# Design review: a helical minibinder against snake erythropoietin

The target is erythropoietin from a snake (Serpentes), a hormone best known for stimulating red blood cell production.

Target sequence: MGKPGLILFLLVWGFLDPALPAPARPVCDQSVMNKFIQDASKMENEIVALCEDSCNLPEHVTVMDTRVNFPDWRAMNRSRQASEVWWGQALLSVAVGQVKTQQPRMRPFLRQLEVMESGLRSIREILRRHNAQADPQDETSTRTLSVQTVKKLFSVYSSFLRGRVNLFIASACQGNGR

The binder has 66 residues arranged in two helices. Starting sequence: DVELRIWYRIDYAERRAIARVRARAKRRGLSPRETDNAVDRVEDDFDKYEDALAEHMAAAERRRNQ

In silico complex, binder last:
């Protein structure tokens, strides 16, 4: 019964703690994506240095084909684009987890694999803030690659960020609230 | 549509480069696996251009709606 007055009092006096979680908002600051892309490039370079030739995976893994057919991408609605980005990160997340179990051969790369895994978790949260959701029917239309080397895995991750993720965020952040 | 014309140019150049690699592999008698590996290297090289184009398109999209 007296709660309306209490709420007004708390708002007026600023007793709502600024440490309370802010409402989730879409991530639209390009510096966030630039940081992920720069980190991916750094990891690619570290992997090249660690793998003088090519570091074969004991067991191959499956990821999304990161090559963007731009006419097709432009023709997709945002929901379809979001689903492709979601499936891309889901497949990469599974692949990273699989590669991490291929010990001891993958021990020299464990730090970089954990950085990629953490980056994919961050990408998943960014997609969630844009209300991106997987459509199960889109899973079967997603083209995949077999990845045979650690170098290719990190190249795929880098291309995924620069391609579909970057394109989706740019599209999702423009003028949607207008 | 300038970006799409650029993409079609990259795509055409890639297809031509792959055709040259396949023709060379046939003349040298390379196995199917060796041929596929050579093609994969060409595709990896062209992925750099496609990634750069995607970055350009994303930047253009942001400018268009600011």
């Amino acid at each position: 019964m007296g709660k309306p007055g209490l709420i007004l009092f708390l708002l007026v006096w600023g007793f709502l703690d600024p440490a309370l979680p802010a409402p989730a908002r879409p991530v639209c600051d390009q510096s966030v994506m630039n940081k992920f892309i720069q980190d991916a490039s750094k990891m690619e370079n570290e992997i090249v240095a660690l793998c003088e030739d090519s570091c074969n995976l004991p067991e191959h893994v499956t990821v999304m084909d990161t090559r963007v057919n731009f006419p097709d991408w432009r023709a997709m609605n945002r929901s379809r684009q979001a689903s492709e980005v979601w499936w891309g990160q889901a497949l990469l997340s599974v692949a990273v987890g699989q590669v991490k179990t291929q010990q001891p051969r993958m021990r020299p790369f464990l730090r970089q694999l954990e950085v990629m895994e953490s980056g994919l978790r961050s990408i998943r949260e960014i997609l969630r803030r844009h209300n991106a959701q997987a459509d199960p029917q889109d899973e079967t239309s997603t083209r995949t690659l077999s990845v045979q080397t650690v170098k290719k895995l990190f190249s795929v991750y880098s291309s995924f960020l620069r391609g579909r993720v970057n394109l989706f965020i740019a599209s999702a952040c423009q003028g949607n609230g207008r | 549509d300038v970006e799409l014309r650029i993409w079609y140019r990259i795509d055409y150049a890639e297809r031509r480069a792959i055709a040259r690699v396949r023709a060379r592999a046939k003349r040298r008698g390379l196995s199917p696996r060796e041929t596929d590996n050579a093609v994969d290297r060409v595709e990896d090289d062209f992925d750099k251009y496609e990634d750069a184009l995607a970055e350009h398109m994303a930047a253009a999209e942001r400018r268009r709606n600011q």

The target site is mostly helical. It includes a nonpolar patch of Phe70, Pro71 and Leu167, a basic and polar stretch with Arg67, Lys151, Lys152, Ser155, Ser159 and Arg162, and a region formed by Gln30, Asn166, Ala170 and Gln174.

All structures and binding outcomes here are computed predictions, untested by experiment. Each candidate is made from and compared with the template, meaning the best design so far.

## 1. R62L and N65R

Probably, R62L with N65R leaves the binder holding the target just as tightly. Near the binder's C terminus, Arg62 and Asn65 hydrogen-bond to target Gln30 and Gln174, respectively. The replacements lose both bonds but keep the packing, which suggests these bonds add little. The starting design remains the template.

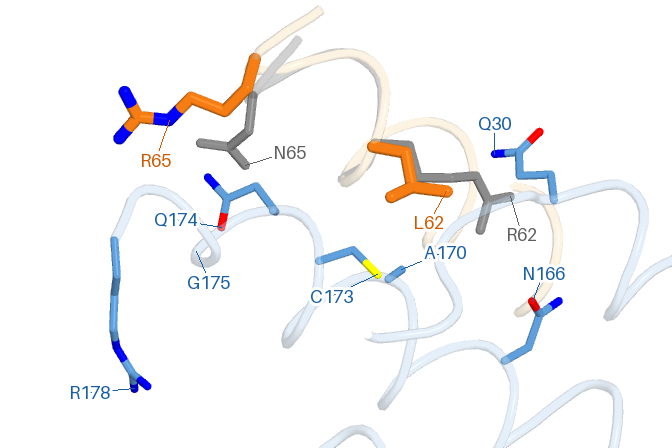
R62L and N65R near target Gln30, Ala170 and Gln174, with old side chains gray, new ones orange and target residues blue. These views use one predicted model apiece and draw its polar contacts as dashes; a bond that most other predictions lack is treated as absent in the text.

## 2. E43W and R62Y

With the template as the baseline, E43W with R62Y keeps predicted affinity about level. Binder Trp43 rests against target Arg67 in place of a salt bridge, while Tyr62 still meets target Gln30 and Ala170 without the hydrogen bond. Binder Asn65 gains a bond to the backbone of target Gly175, and binder Glu61 loses its packing against target Gln174. Neither mutation is kept.

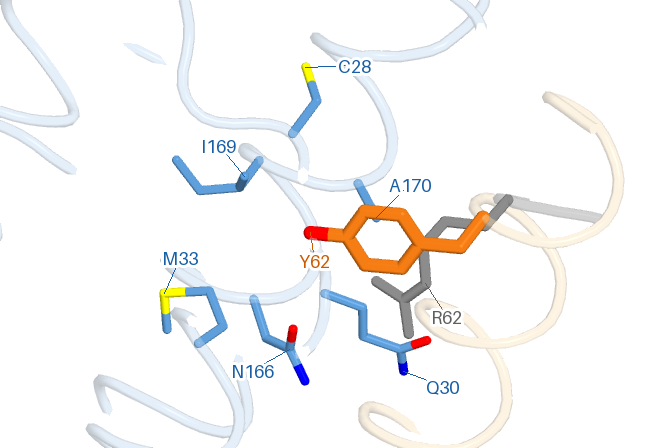
R62Y near target Gln30, Asn166 and Ala170.

## 3. W7Y

For W7Y, the predicted effect on binding is neutral. In the binder's first helix, Trp7 covers target Asn69, Phe70 and Pro71 and hydrogen-bonds to the Val68 backbone. Tyrosine keeps the packing but not the bond, and binder Glu43 loses its bridge to target Arg67. A smaller aromatic ring appears sufficient, though the template keeps Trp7.

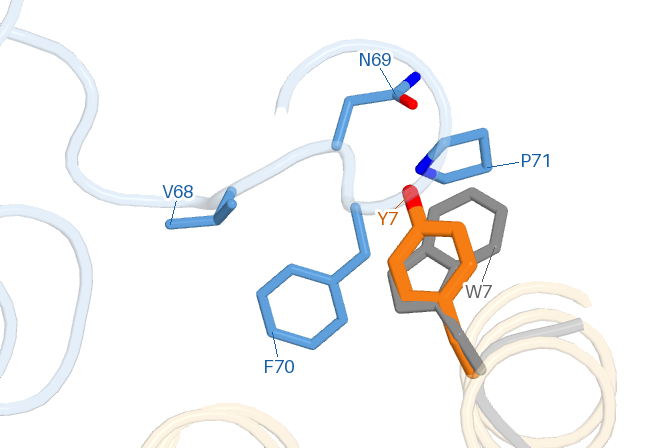
W7Y beside target Val68, Asn69, Phe70 and Pro71.

## 4. A54I and R62S

The variant with A54I and R62S shows poorer predicted binding. Binder Ala54 sits against target Phe70 and Leu167, and Arg62 against target Gln30 and Ala170. The variant cannot be placed reliably on the target. Isoleucine may crowd the patch, or serine may be too short to pack, but the two effects cannot be separated. Both mutations are dropped.

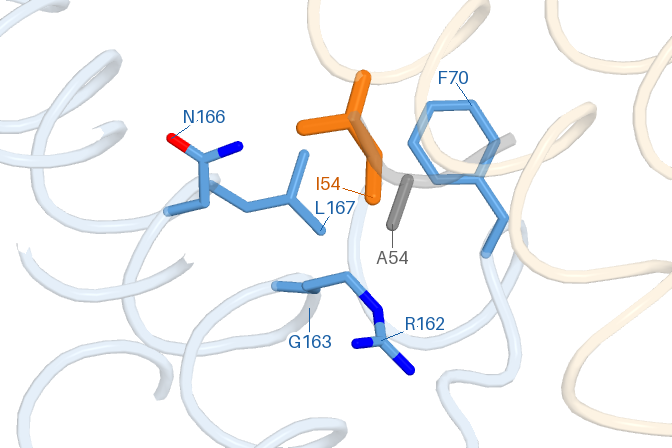
A54I among target Phe70, Gly163 and Leu167.

## 5. E43Q

E43Q is predicted to leave binding as it is. Binder Glu43 forms a salt bridge with target Arg67, whereas uncharged glutamine only grazes Arg67 and Lys152. As in candidate 2, that bridge looks dispensable. The template is unchanged.

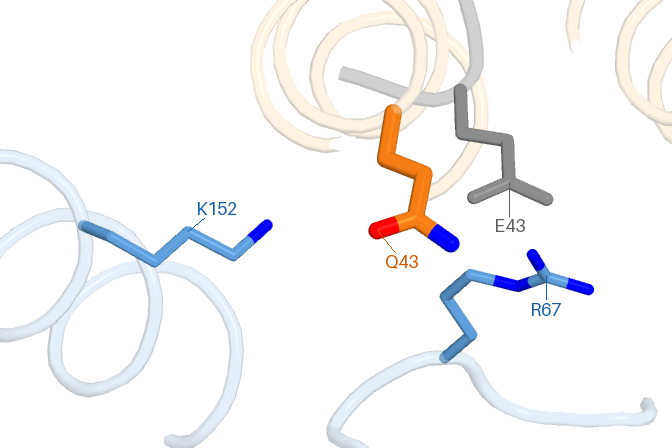
E43Q near target Arg67 and Lys152.

## 6. M57E

M57E likely makes a far poorer binder than the template. Met57, in the binder's second helix, lies against target Phe70, and with glutamate there no dependable complex emerges. A plausible cause is the cost of stripping water from a carboxylate beside a nonpolar ring. Met57 stays.

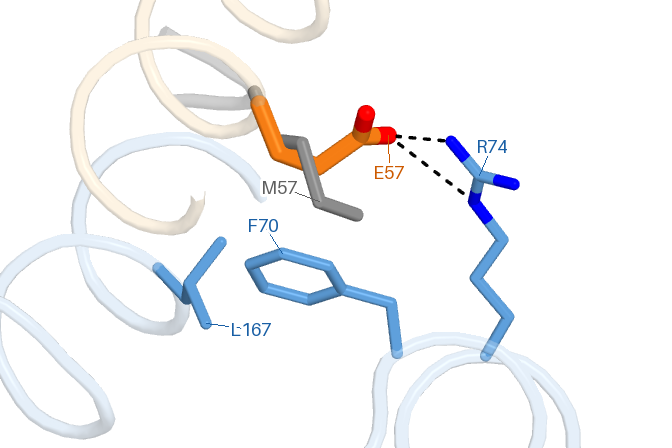
M57E near target Phe70, Arg74 and Leu167.

## 7. D44Y and M57D

Probably, D44Y with M57D leaves the binder holding the target much less tightly. The mutations remove the side chains that pair with target Lys152 and cover target Phe70, and the binding mode becomes uncertain. An acid at binder position 57 echoes candidate 6, but Tyr44 may contribute too. Neither is kept.

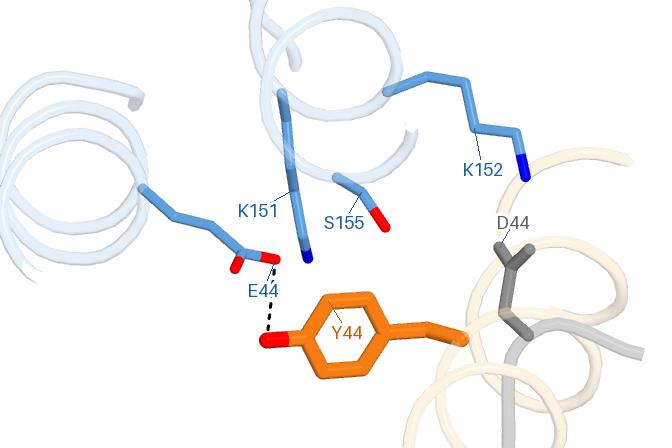
Binder mutation D44Y near target Lys151, Lys152 and Ser155.

## 8. R62K

Relative to the template, R62K lowers predicted affinity. Binder Arg62 bonds to target Gln30 and packs against Gln30 and Ala170, while lysine only brushes target Cys28 and Gln30. Leucine and tyrosine preserve that packing in the neutral candidates 1 and 2, so contact seems to matter more here than positive charge. Arg62 stays.

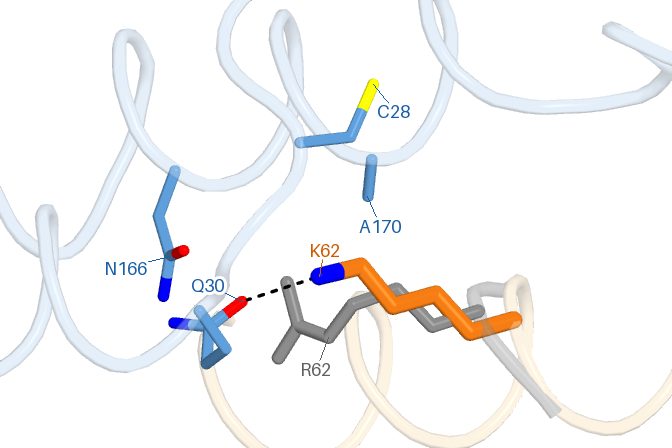
R62K near target Cys28, Gln30, Asn166 and Ala170.

## 9. E61I

For E61I, the computed call on binding is favorable. Binder Glu61 lies against target Ala170 and Gln174 and hydrogen-bonds to the latter. Isoleucine keeps both neighbors without the bond. A nonpolar side chain plausibly suits the alanine's methyl group and costs less to bury than a charge. E61I enters the template.

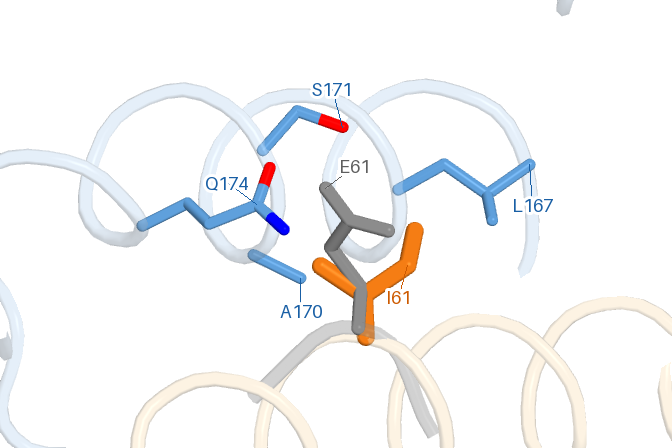
E61I beside target Leu167, Ala170, Ser171 and Gln174.

## 10. L53F

The L53F variant shows essentially unchanged binding in the prediction. Either side chain contacts target Phe70, though with phenylalanine binder Ala54 no longer does. Target Lys152 also switches its salt bridge from binder Glu43 to Asp47. The added ring brings no apparent net benefit, and Leu53 stays.

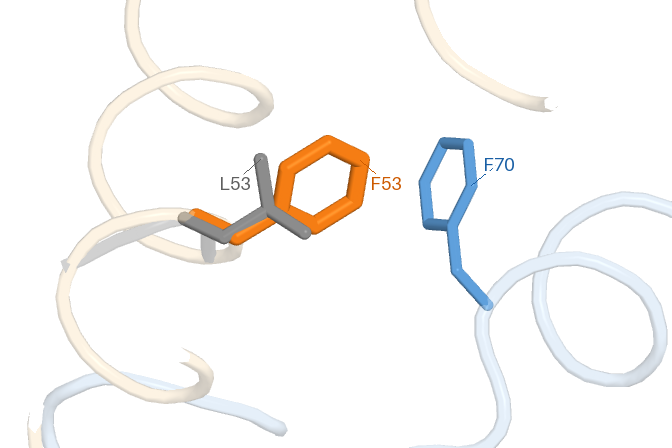
L53F beside target Phe70.

## 11. R41E

R41E is predicted to strengthen binding. Arg41, in the binder's second helix, has no stable target contact, whereas glutamate forms a salt bridge with target Lys151. Reversing the charge probably suits this basic stretch, even though binder Glu55 loses its packing against target Arg162. R41E joins E61I in the template.

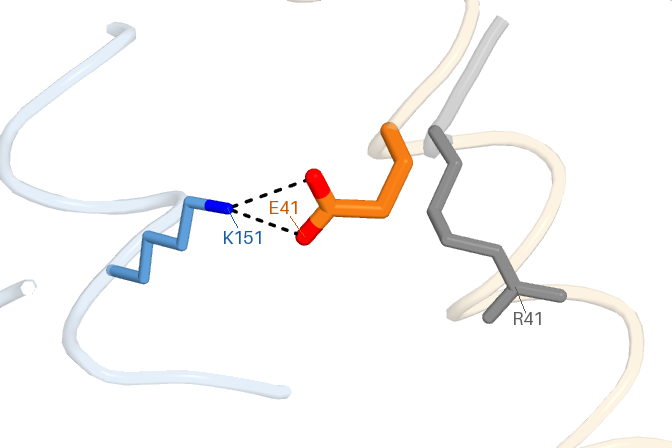
R41E near target Lys151.

## 12. N65G

With N65G, the binder is likely on par with the template. Binder Asn65 rests on target Gln174, which glycine hardly reaches. Meanwhile binder Glu55 and Arg62 gain packing against target Arg162 and Ala170, respectively. The side chain at position 65 appears to matter little, and the mutation is not kept.

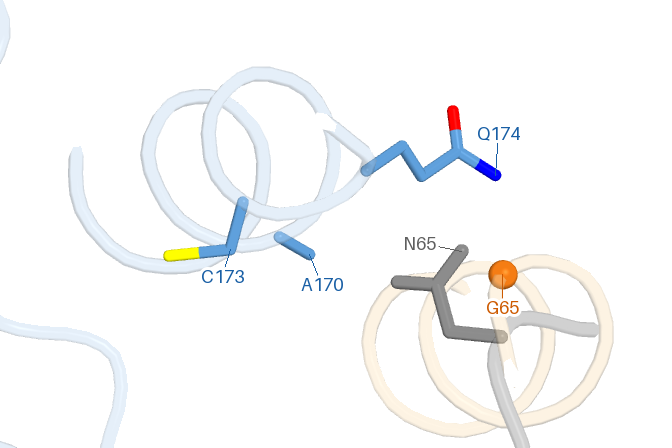
N65G near target Ala170, Cys173 and Gln174.

## 13. D44I

Probably, D44I leaves the binder far more weakly attached. In the template, binder Asp44 forms a salt bridge with target Lys152 and a hydrogen bond with Ser155. Isoleucine can make neither, but the variant has no trustworthy placement, so its contacts cannot establish the cause. The template is unchanged.

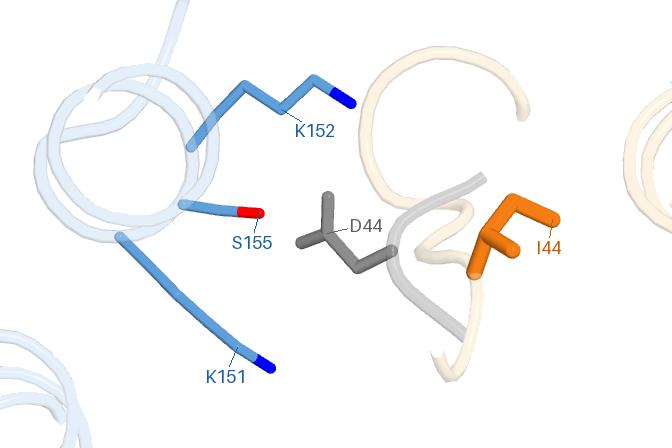
D44I, overlaid on the template's pose, near target Lys151, Lys152 and Ser155.

## 14. N65Y

Against the template, N65Y keeps predicted affinity at baseline. Tyrosine lies against target Gln174 as asparagine does, and binder Arg62 gains packing with target Ala170. This position at the helix end seems to accept both small and large residues. Asn65 stays.

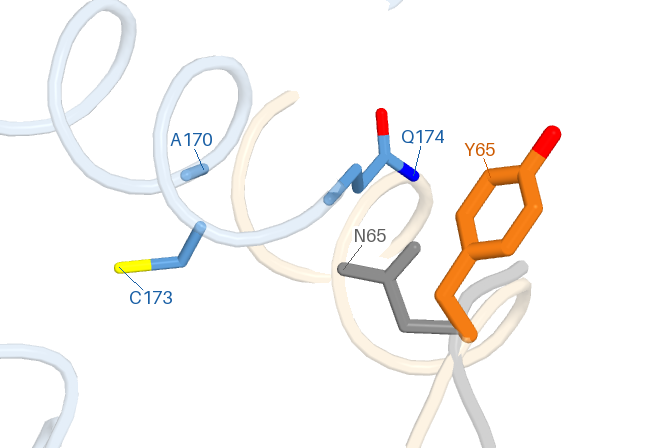
N65Y near target Ala170, Cys173 and Gln174.

## 15. D51Q

For D51Q, the computed call on binding is strongly unfavorable. Binder Asp51 hydrogen-bonds to target Ser159 and forms a salt bridge with Arg162. Glutamine touches both but makes neither interaction, and binder Asn37 loses its hydrogen bond to target Gln148. The cost could come from these losses, from fitting a longer side chain, or from both. Asp51 stays.

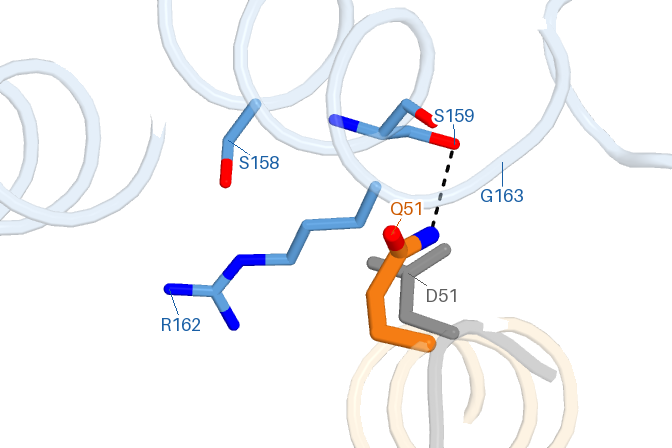
D51Q near target Ser159, Arg162 and Gly163.

## 16. D11Q and D44I

The variant with D11Q and D44I shows better predicted binding. Binder Ile44 trades aspartate's polar bonds for packing against target Lys151, Lys152 and Ser155, plausibly using the lysines' hydrocarbon stems. Binder Glu41 and Glu55 gain packing against target Lys151 and Arg162, respectively, while binder Tyr8 leaves target Pro71 and binder Glu43 loses its bridge to target Arg67.

Candidate 13 carries D44I alone on the same template, so D11Q makes the difference between them. The contacts do not explain why, since binder position 11, in the first helix, has no steady target partner before or after. D11Q is untested alone, and both mutations enter the template.

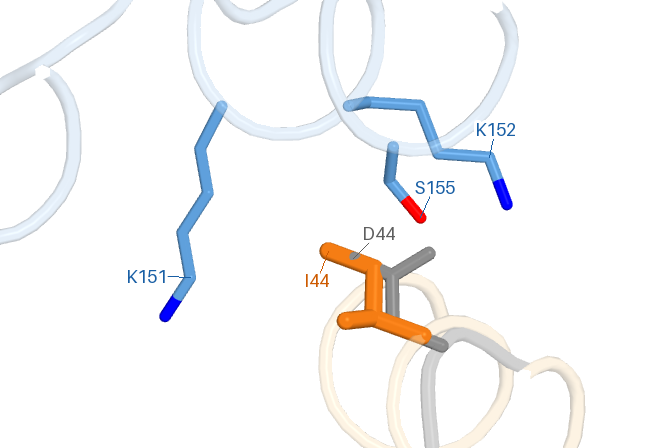
D44I beside target Lys151, Lys152 and Ser155.

## 17. D51S

D51S is predicted to leave binding about as it is. Serine still packs against target Arg162 but loses the salt bridge and the contacts with target Ser159. Lost polar bonds alone are therefore a weak explanation for candidate 15. A short side chain may be what matters, although the two templates also differ. Asp51 is retained.

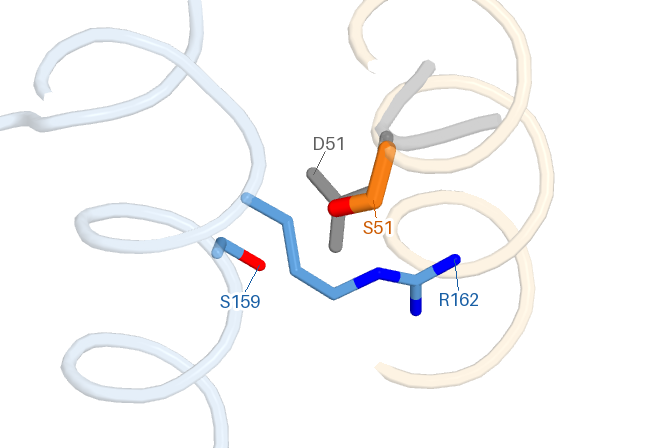
D51S near target Ser159 and Arg162.

## The resulting design

The best design is candidate 16, which carries D11Q, R41E, D44I and E61I. It is predicted to bind far better than the start, and its interface is modelled with confidence.

Final sequence: DVELRIWYRIQYAERRAIARVRARAKRRGLSPRETDNAVDEVEIDFDKYEDALAEHMAAAIRRRNQ

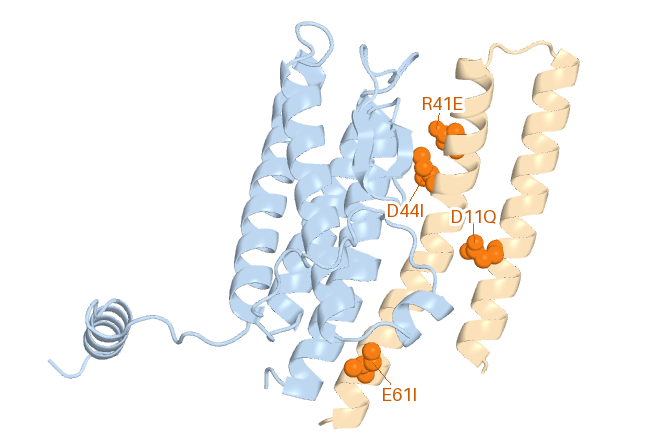
The final complex, with the target pale blue, the binder pale orange and side chains that differ from the start as orange spheres.

## What this target wants from a binder

The predictions favor nonpolar cover over target Phe70, Pro71 and Leu167, supplied by binder Leu4, Trp7, Ala54, Met57 and Ala58, with tyrosine acceptable at position 7. Toward target Ala170 and Gln30, they favor isoleucine at binder position 61 and a side chain at 62 that maintains packing.

Along the basic stretch, they favor binder Glu41 opposite target Lys151 and a short residue, aspartate or serine, at binder position 51. Binder Ile44 is favored only alongside Gln11. Binder positions 43, 53 and 65 tolerate the substitutions tried.

The predictions argue against an acid at binder position 57, glutamine at 51, lysine at 62, the pairing of A54I with R62S, and D44I without D11Q.